Designing a minibinder against Vibrio vulnificus GroES 2

A leucine on a strand near the C terminus stands out in this site, a nonpolar side chain on a surface that also offers glutamates, asparagines and an arginine. It belongs to co-chaperonin GroES 2 from Vibrio vulnificus, the target of an 81-residue minibinder. All structures and effects on binding here are a model's predictions, presumably reasonable but not measured.

Target sequence: MNIRPLNDKLIVERQEVENKSEGGIVLTSQSVKKSNRGKVIAAGLGKRLENGERASMEVKVGDVVIFNDGYGVKTEKMDGKEYLILSESDVLAIVE

Starting binder: GRARIRFSANPGSSVFARALEAADNLDEEDREALLRALARNRRSSRERRIVRRHFRRYRRRGGTPEAFAEALLDVRRELRQ

Backbone model:
């Protein structure tokens, strides 16, 4: 299934934190940490401008991004993976 | 791998607010990557020196989320000058 977000939206697969135990079970009272890095799996064509054209997207499919996981960020779990729906403005940096 | 700031980091923009909001959730590697990228994002050598000075202070303070937030606030204040 191919999904292309509208406007400046991105679908990002959150990276897992390496400190999980084998089997994915948390071994201590500490919560499993969530990474603020993710891989972009889908990207919109860009925001519409007043003249009908689209602003170019700087973030591309395949990029690894550092993002702001603020309140209101929508997440979906599919097939055991966490996907976030972000605006490009939620991206703080692209890891090169 | 180095990181590149995606958006404008002008002192009045929401980028500082978004980074401050993320401070407690970022690990040390990400905090360092963002501060380095912020320095590279500056147009002037004066602004770049300001960011780098506060990055050094951040590291001397242990690279904690609290020190990161202080560094961002100090950078924002000085860039507005």
């Amino acid at each position: 299934m191919n999904i292309r977000p509208l406007n400046d939206k991105l679908i990002v697969e959150r990276q897992e934190v390496e400190n999980k135990s084998e089997g994915g079970i948390v071994l201590t009272s500490q919560s499993v940490k969530k990474s603020n890095r993710g891989k972009v799996i889908a990207a919109g064509l860009g925001k519409r401008l007043e003249n009908g054209e689209r602003a170019s997207m700087e973030v591309k499919v395949g990029d690894v991004v550092i993002f702001n996981d603020g309140y209101g960020v929508k997440t979906e779990k599919m097939d055991g993976k966490e996907y976030l729906i972000l605006s490009e403005s939620d991206v703080l940096a692209i890891v090169e | 791998g180095r990181a590149r700031i995606r958006f404008s980091a002008n002192p009045g923009s929401s980028v500082f607010a978004r980074a401050l909001e993320a401070a407690d959730n970022l690990d040390e590697e990400d905090r360092e990557a963002l501060l380095r990228a912020l320095a590279r994002n500056r147009r002037s050598s004066r602004e770049r020196r300001i960011v780098r000075r506060h990055f050094r202070r951040y590291r001397r303070r242990g690279g904690t989320p609290e020190a990161f937030a202080e560094a961002l606030l100090d950078v924002r204040r000085e860039l507005r000058q």

At the start, a binder strand pairs with the target's backbone at Leu92 and Ile94, and its Arg4 and Arg6 form salt bridges with target glutamates. Binder Leu26 lies against target Asn36, binder Leu34 meets target Leu92, and binder Glu29 and Asp30 pair with target Arg37. Each trial makes replacements in the working design, the best binder so far.

1. What does A19L, a larger nonpolar side chain in the binder's first helix, do? Result: The modelled interface improves greatly, and Leu19 enters the working design. Ala19 has no steady target contact, whereas leucine just reaches target Leu92. The pose shifts too: binder Arg4 moves its backbone pairing from target Ile94 to Glu96, binder Arg6 pairs with Ile94, and binder Ile5 meets target Ile66. The gain may owe as much to this rearrangement as to leucine's own light contact.

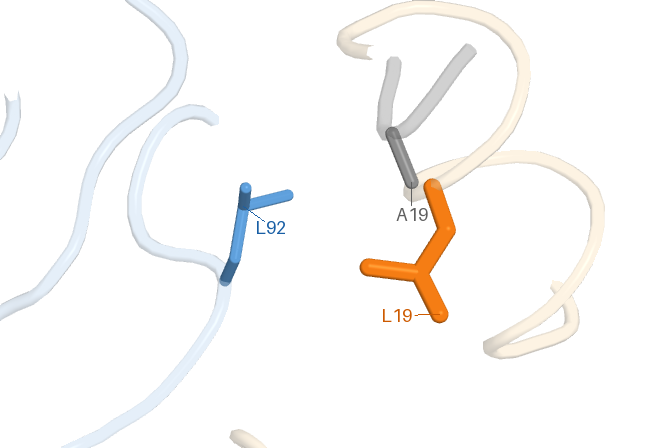
A19L beside target Leu92, with the old side chain in gray, the new one in orange and the target's residues in blue. Here and below, any dashes link polar atoms that lie close in one sampled model; the description keeps to bonds found in a majority of the models.

2. How does the isomeric replacement L19I compare? Result: It ranks far lower, so Leu19 stays. Both side chains graze target Leu92. Binder Ile5 and Asp30 gain packing, but binder Ser8 loses its backbone hydrogen bond with target Leu92, and binder Leu34 leaves target Ile66. Isoleucine branches close to the backbone, which may suit this helical position poorly.

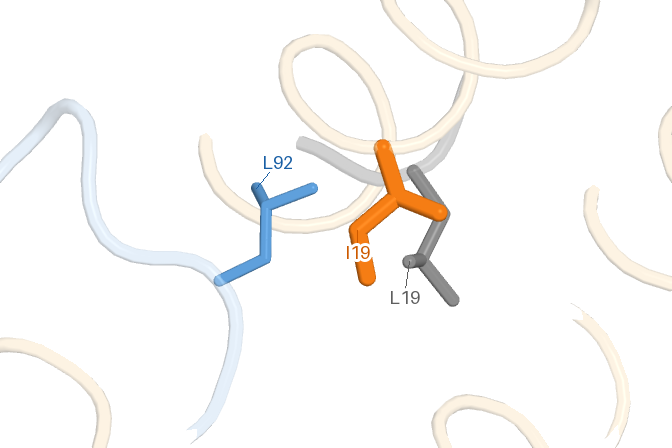
L19I beside target Leu92.

3. What follows from S8P, in the loop after the binder's strand? Result: The replacement is computed to be favorable and is kept. Ser8 rests against target Val91 and shares a backbone hydrogen bond with Leu92, while proline only brushes target Glu58, Val91, Leu92 and Ala93. Binder Leu26, Asp30 and Leu34 also lose some packing, so the contacts do not explain the gain. Proline's ring may hold the loop in a useful shape.

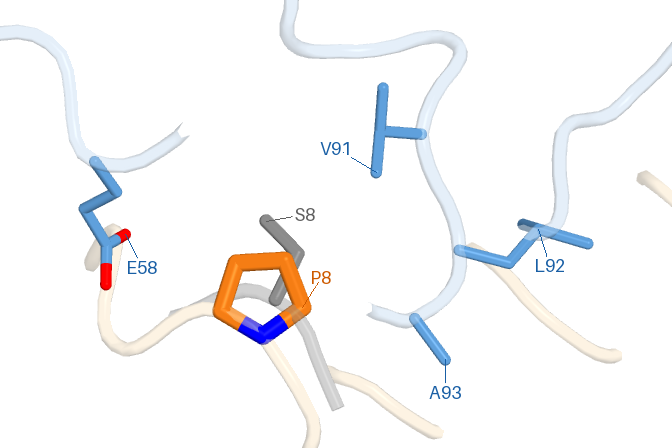
S8P with target Glu58, Val91, Leu92 and Ala93.

4. Does adding a hydroxyl to the same loop with A9S matter? Result: The design ranks about the same, and Ala9 stays. The binder's backbone here already hydrogen-bonds to target Glu58. Serine adds a side-chain bond to that glutamate, perhaps worth little because water competes for both partners.

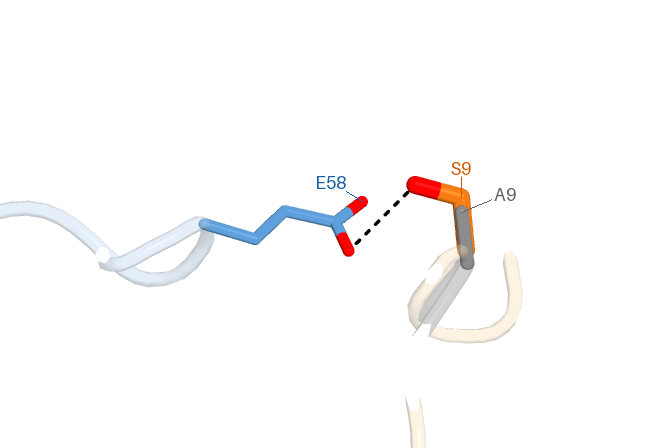
A9S beside target Glu58.

5. What about A9S + E21Q, which also removes a charge from the first helix? Result: The pair is level with the working design by the score and is not adopted. Ser9 again adds a bond to target Glu58, and binder Pro8 settles against target Leu92. Binder residue 21 only skims target Asn68, whether as acid or amide.

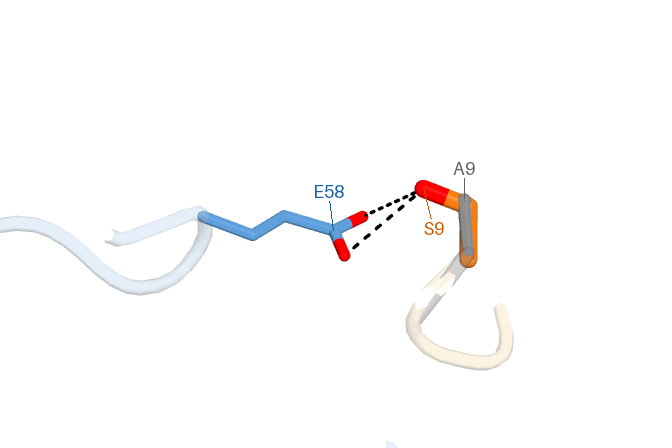
A9S, from the paired replacement, with target Glu58.

6. How does F7I, exchanging an aromatic ring for a branched chain just after the strand, fare? Result: The modelled interface is about as good as before, and Phe7 remains. Either residue lightly touches target Leu92 and Ala93. Binder Pro8, Leu19 and Leu34 gain packing against target Leu92 without a net benefit, and the ring appears dispensable in this design.

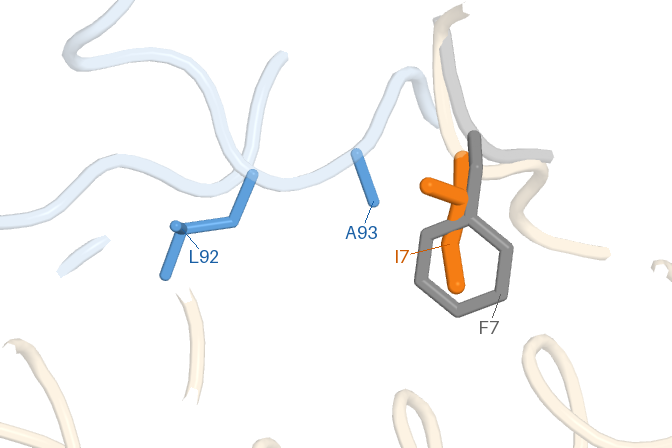
F7I with target Leu92 and Ala93.

7. What happens when L26E puts an acid in the loop between the first two helices? Result: The design is far less likely to bind, by the model, and Leu26 is retained. Leucine lies against target Leu92. Glutamate keeps that contact and adds packing and a hydrogen bond with target Asn36. The likely cost is drawing a charge out of water to sit beside a nonpolar side chain, which the new bond does not seem to repay.

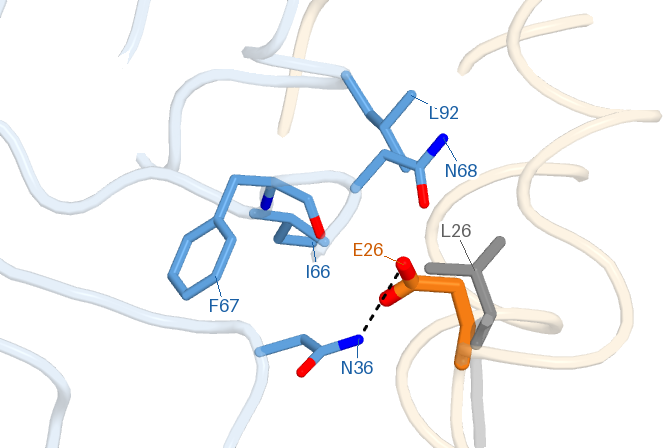
L26E among target Asn36, Ile66, Phe67, Asn68 and Leu92.

8. What is the effect of N25S, a shorter polar residue at the end of the first helix? Result: The ranking hardly moves, so Asn25 stays. Both versions hydrogen-bond through their backbone to target Asn36. The side-chain bond switches from target Asn68 to Asn36, apparently an even trade.

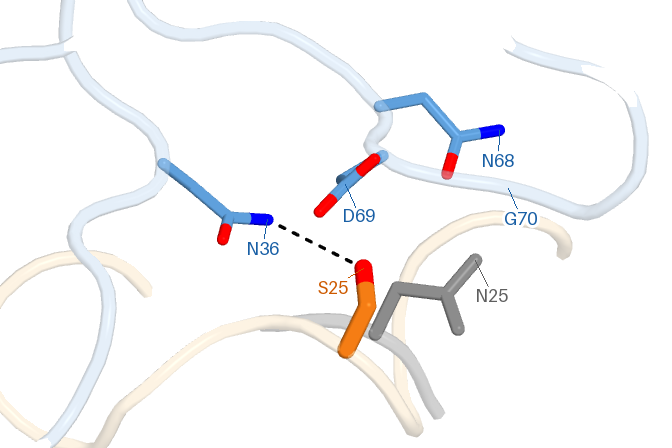
N25S with target Asn36, Asn68, Asp69 and Gly70.

9. What does E21Q do alone? Result: It is computed to be neutral and is left out. Glutamate and glutamine each make only glancing contact with target Asn68, suggesting that the charge at this helix position matters little.

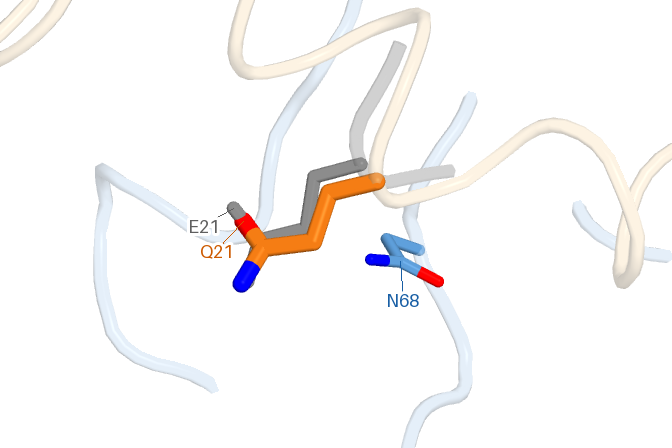
E21Q beside target Asn68.

10. How does the design respond to A3E + I5L, just before and within the binder's strand? Result: It ranks higher, and both replacements are carried forward. Ala3 only grazes target Val95 and Glu96, whereas Glu3 forms a salt bridge with target Arg37. Leu5 covers the same nonpolar patch as Ile5, made of target Ile66, Ala93 and Val95. Binder Phe7 gains packing with target Ala93, as binder Leu19 and Leu34 do with target Leu92, while binder Arg6 loses its packing with target Ile94. Charge pairing and a better nonpolar fit are both plausible causes, and the trial cannot separate them.

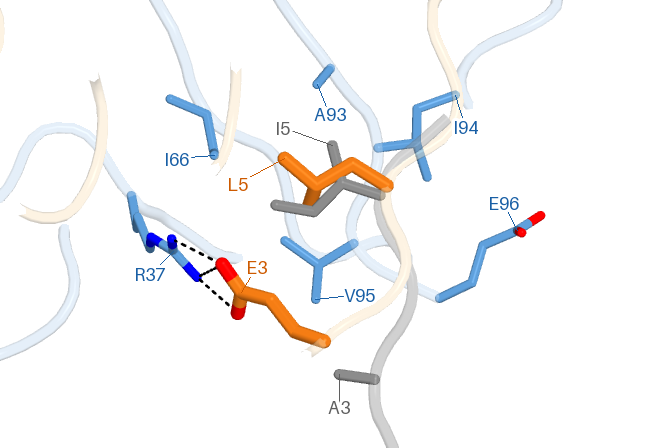
A3E + I5L with target Arg37, Ile66, Ala93, Ile94, Val95 and Glu96.

11. What comes of A22V + D30H, in the first and second helices? Result: The modelled interface deteriorates sharply, and neither is kept. Val22 meets target Asn68 and Leu92, as alanine does. His30 rests against target Arg37 and Ile66 but lacks Asp30's salt bridge to Arg37. Some contacts appear elsewhere, yet binder Phe7 and Leu19 lose packing and binder Asn25 loses its backbone bond to target Asn36. Crowding at position 22, the lost charge pair, or both could be responsible.

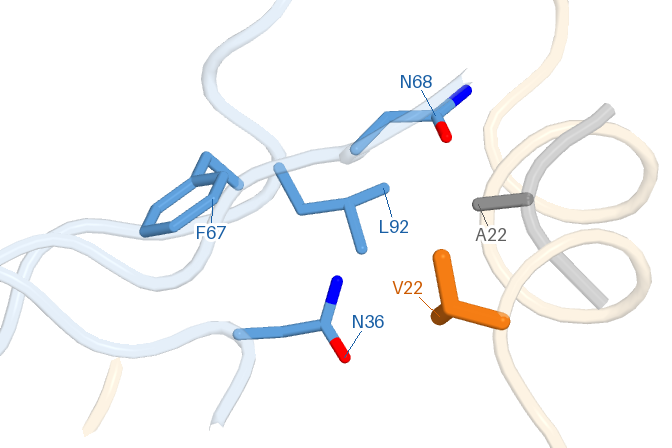
A22V with target Asn36, Phe67, Asn68 and Leu92.

12. How does A9S fare now that Glu3 and Leu5 are present? Result: It is about as likely to bind, by the model, and Ala9 stays. The backbone bond to target Glu58 persists, and this time the hydroxyl adds no bond of its own.

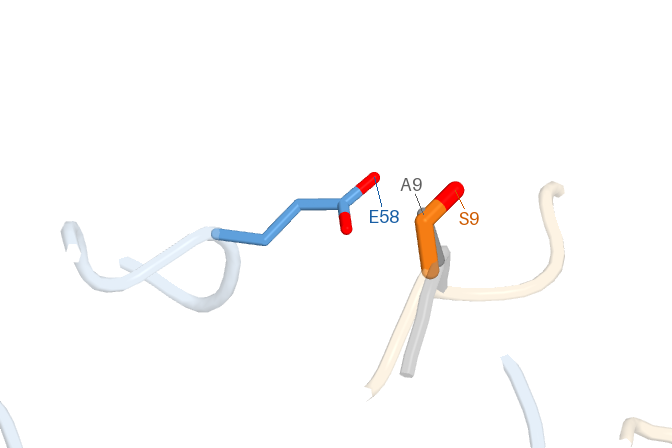
A9S with target Glu58.

13. What do the opposite charges of L19D + L26K do in the first helix and the following loop? Result: The pair is far inferior by the score and is discarded. In the working design both leucines contact target Leu92, and Leu26 also meets target Asn36. The model cannot place the variant reliably, so its contacts are unknown. Loss of nonpolar cover around Leu92 is a reasonable explanation, though neither replacement can be blamed alone.

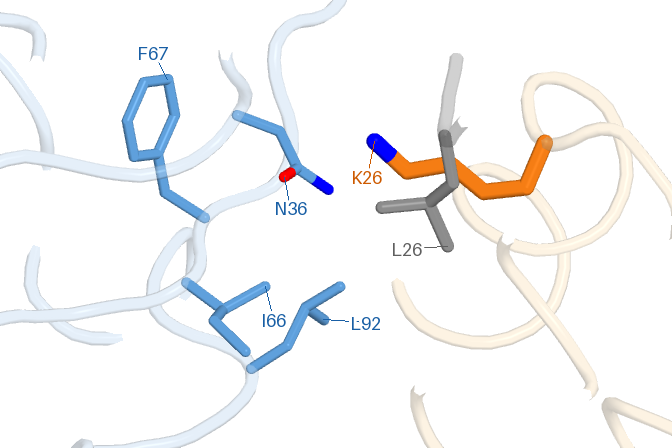
L26K with target Asn36, Ile66, Phe67 and Leu92.

14. What if F7R places a positive charge just after the strand? Result: This is computed to be unfavorable, and Phe7 stays. Phenylalanine sits against target Ala93, while arginine merely brushes target Glu58, Leu92 and Ala93 and forms no salt bridge. Packing gained elsewhere does not compensate. Since isoleucine is tolerated in trial 6, the position seems to prefer a nonpolar side chain.

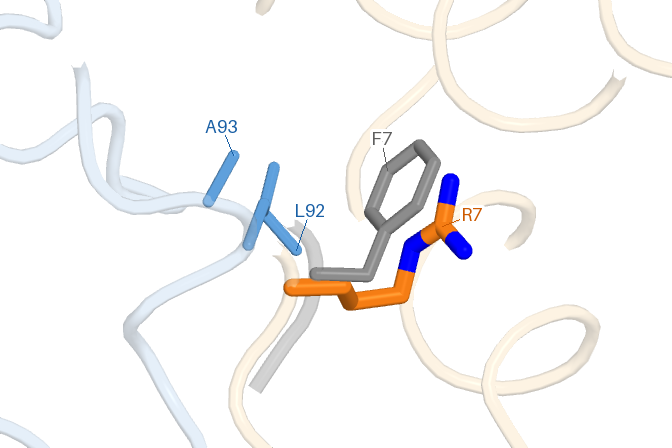
F7R with target Glu58, Leu92 and Ala93.

15. How does R6Y, an aromatic replacement in the strand, compare? Result: It ranks about level, and Arg6 remains. Arginine forms salt bridges with target Glu58 and Glu96 and pairs with the backbone of Ile94. In a shifted pose, tyrosine pairs with target Leu92 instead, hydrogen-bonds to Glu88 and the backbone of Glu58 and Val59, and lies across a surface including Val91, Ala93 and Ile94. Binder Leu5 loses its packing with target Ile66 and Ala93, so gains and losses may cancel.

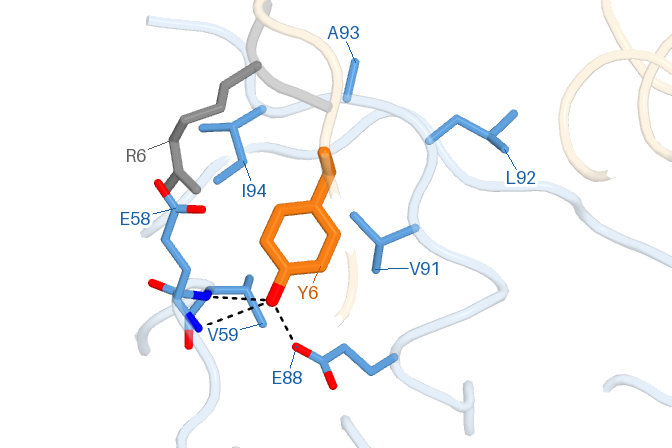
R6Y, with the old binder laid onto the new pose, among target Glu58, Val59, Glu88, Val91, Leu92, Ala93 and Ile94.

16. What does E21Q do in the present working design? Result: The modelled interface neither improves nor deteriorates appreciably, and Glu21 stays. Either side chain again sits at the fringe of the site, just within reach of target Asn68.

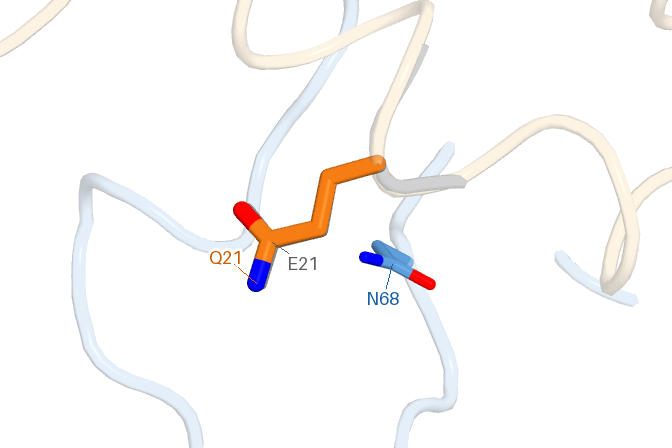
E21Q with target Asn68.

17. What follows from A22N, a larger, polar residue in the first helix? Result: The design is inferior by the score, so Ala22 is retained. Asparagine still contacts target Asn68 and Leu92, and binder Pro8 and Asp30 gain packing. However, binder Leu19 loses its packing with target Leu92, and binder Asn25 loses its bonds to target Asn36 and Asn68. Similar losses accompany valine in trial 11, suggesting that extra bulk here displaces the neighbors.

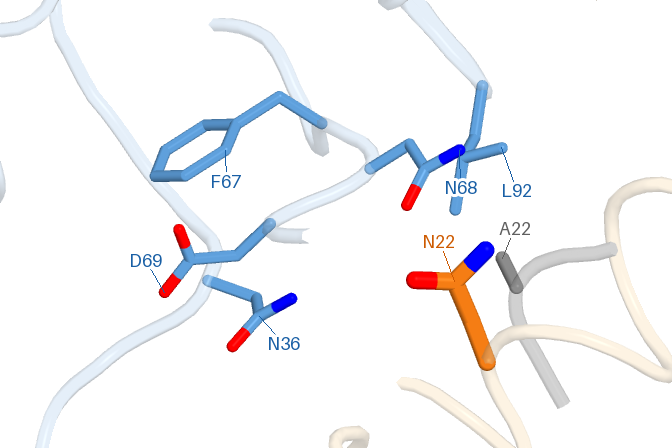
A22N among target Asn36, Phe67, Asn68, Asp69 and Leu92.

18. Does R2N, removing a charge near the binder's N terminus, make a difference? Result: It is computed to be roughly neutral and is not adopted. Neither residue holds a steady contact with the target, and new packing between binder Pro8 and target Val91 brings no evident benefit.

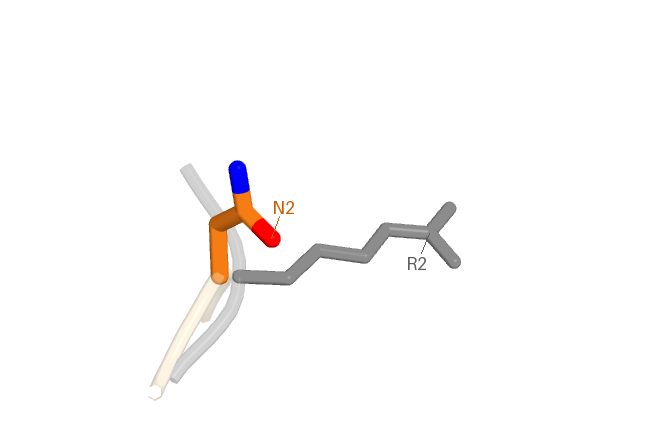
R2N, with no target residue close enough to be drawn.

The best design carries A3E + I5L + S8P + A19L. It ranks far higher than the start, and its interface is predicted with confidence.

Final binder: GRERLRFPANPGSSVFARLLEAADNLDEEDREALLRALARNRRSSRERRIVRRHFRRYRRRGGTPEAFAEALLDVRRELRQ

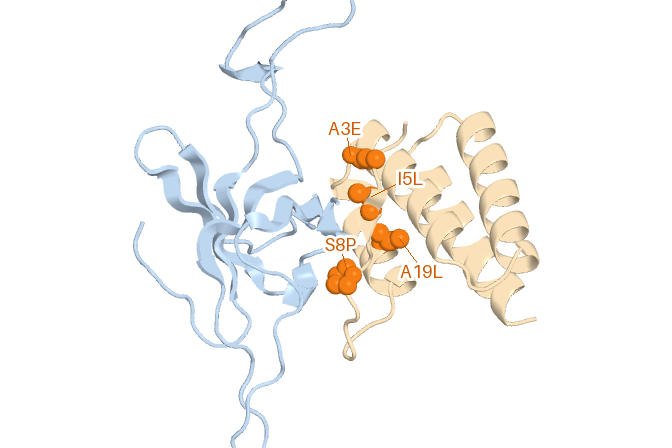
The whole final complex, with the target in pale blue, the binder in pale orange and side chains that differ from the start as orange spheres.

The predictions favor a binder that pairs a strand with the target's C-terminal segment and surrounds target Leu92 with nonpolar side chains. Binder Arg4 and Arg6 supply the backbone pairing, Leu5 covers target Ile66, Ala93 and Val95, and a nonpolar residue at 7 followed by proline at 8 suits the adjoining loop. Around target Leu92, the favored arrangement is leucine at binder positions 19 and 26 and a small alanine at 22, joined by Leu34, which no trial varies.

Polar contacts border this core. Binder Glu3 and Asp30 pair with target Arg37, binder Arg6 with target Glu58 and Glu96, and binder Asn25 with target Asn36 and Asn68. Tyrosine at 6 or serine at 25 does about as well, and the replacements tried at 2, 9 and 21 change little. The predictions disfavor isoleucine at 19, arginine at 7, glutamate at 26 and, apparently, extra bulk at 22. More broadly, they favor keeping charged side chains away from target Leu92, even when those offer another hydrogen bond.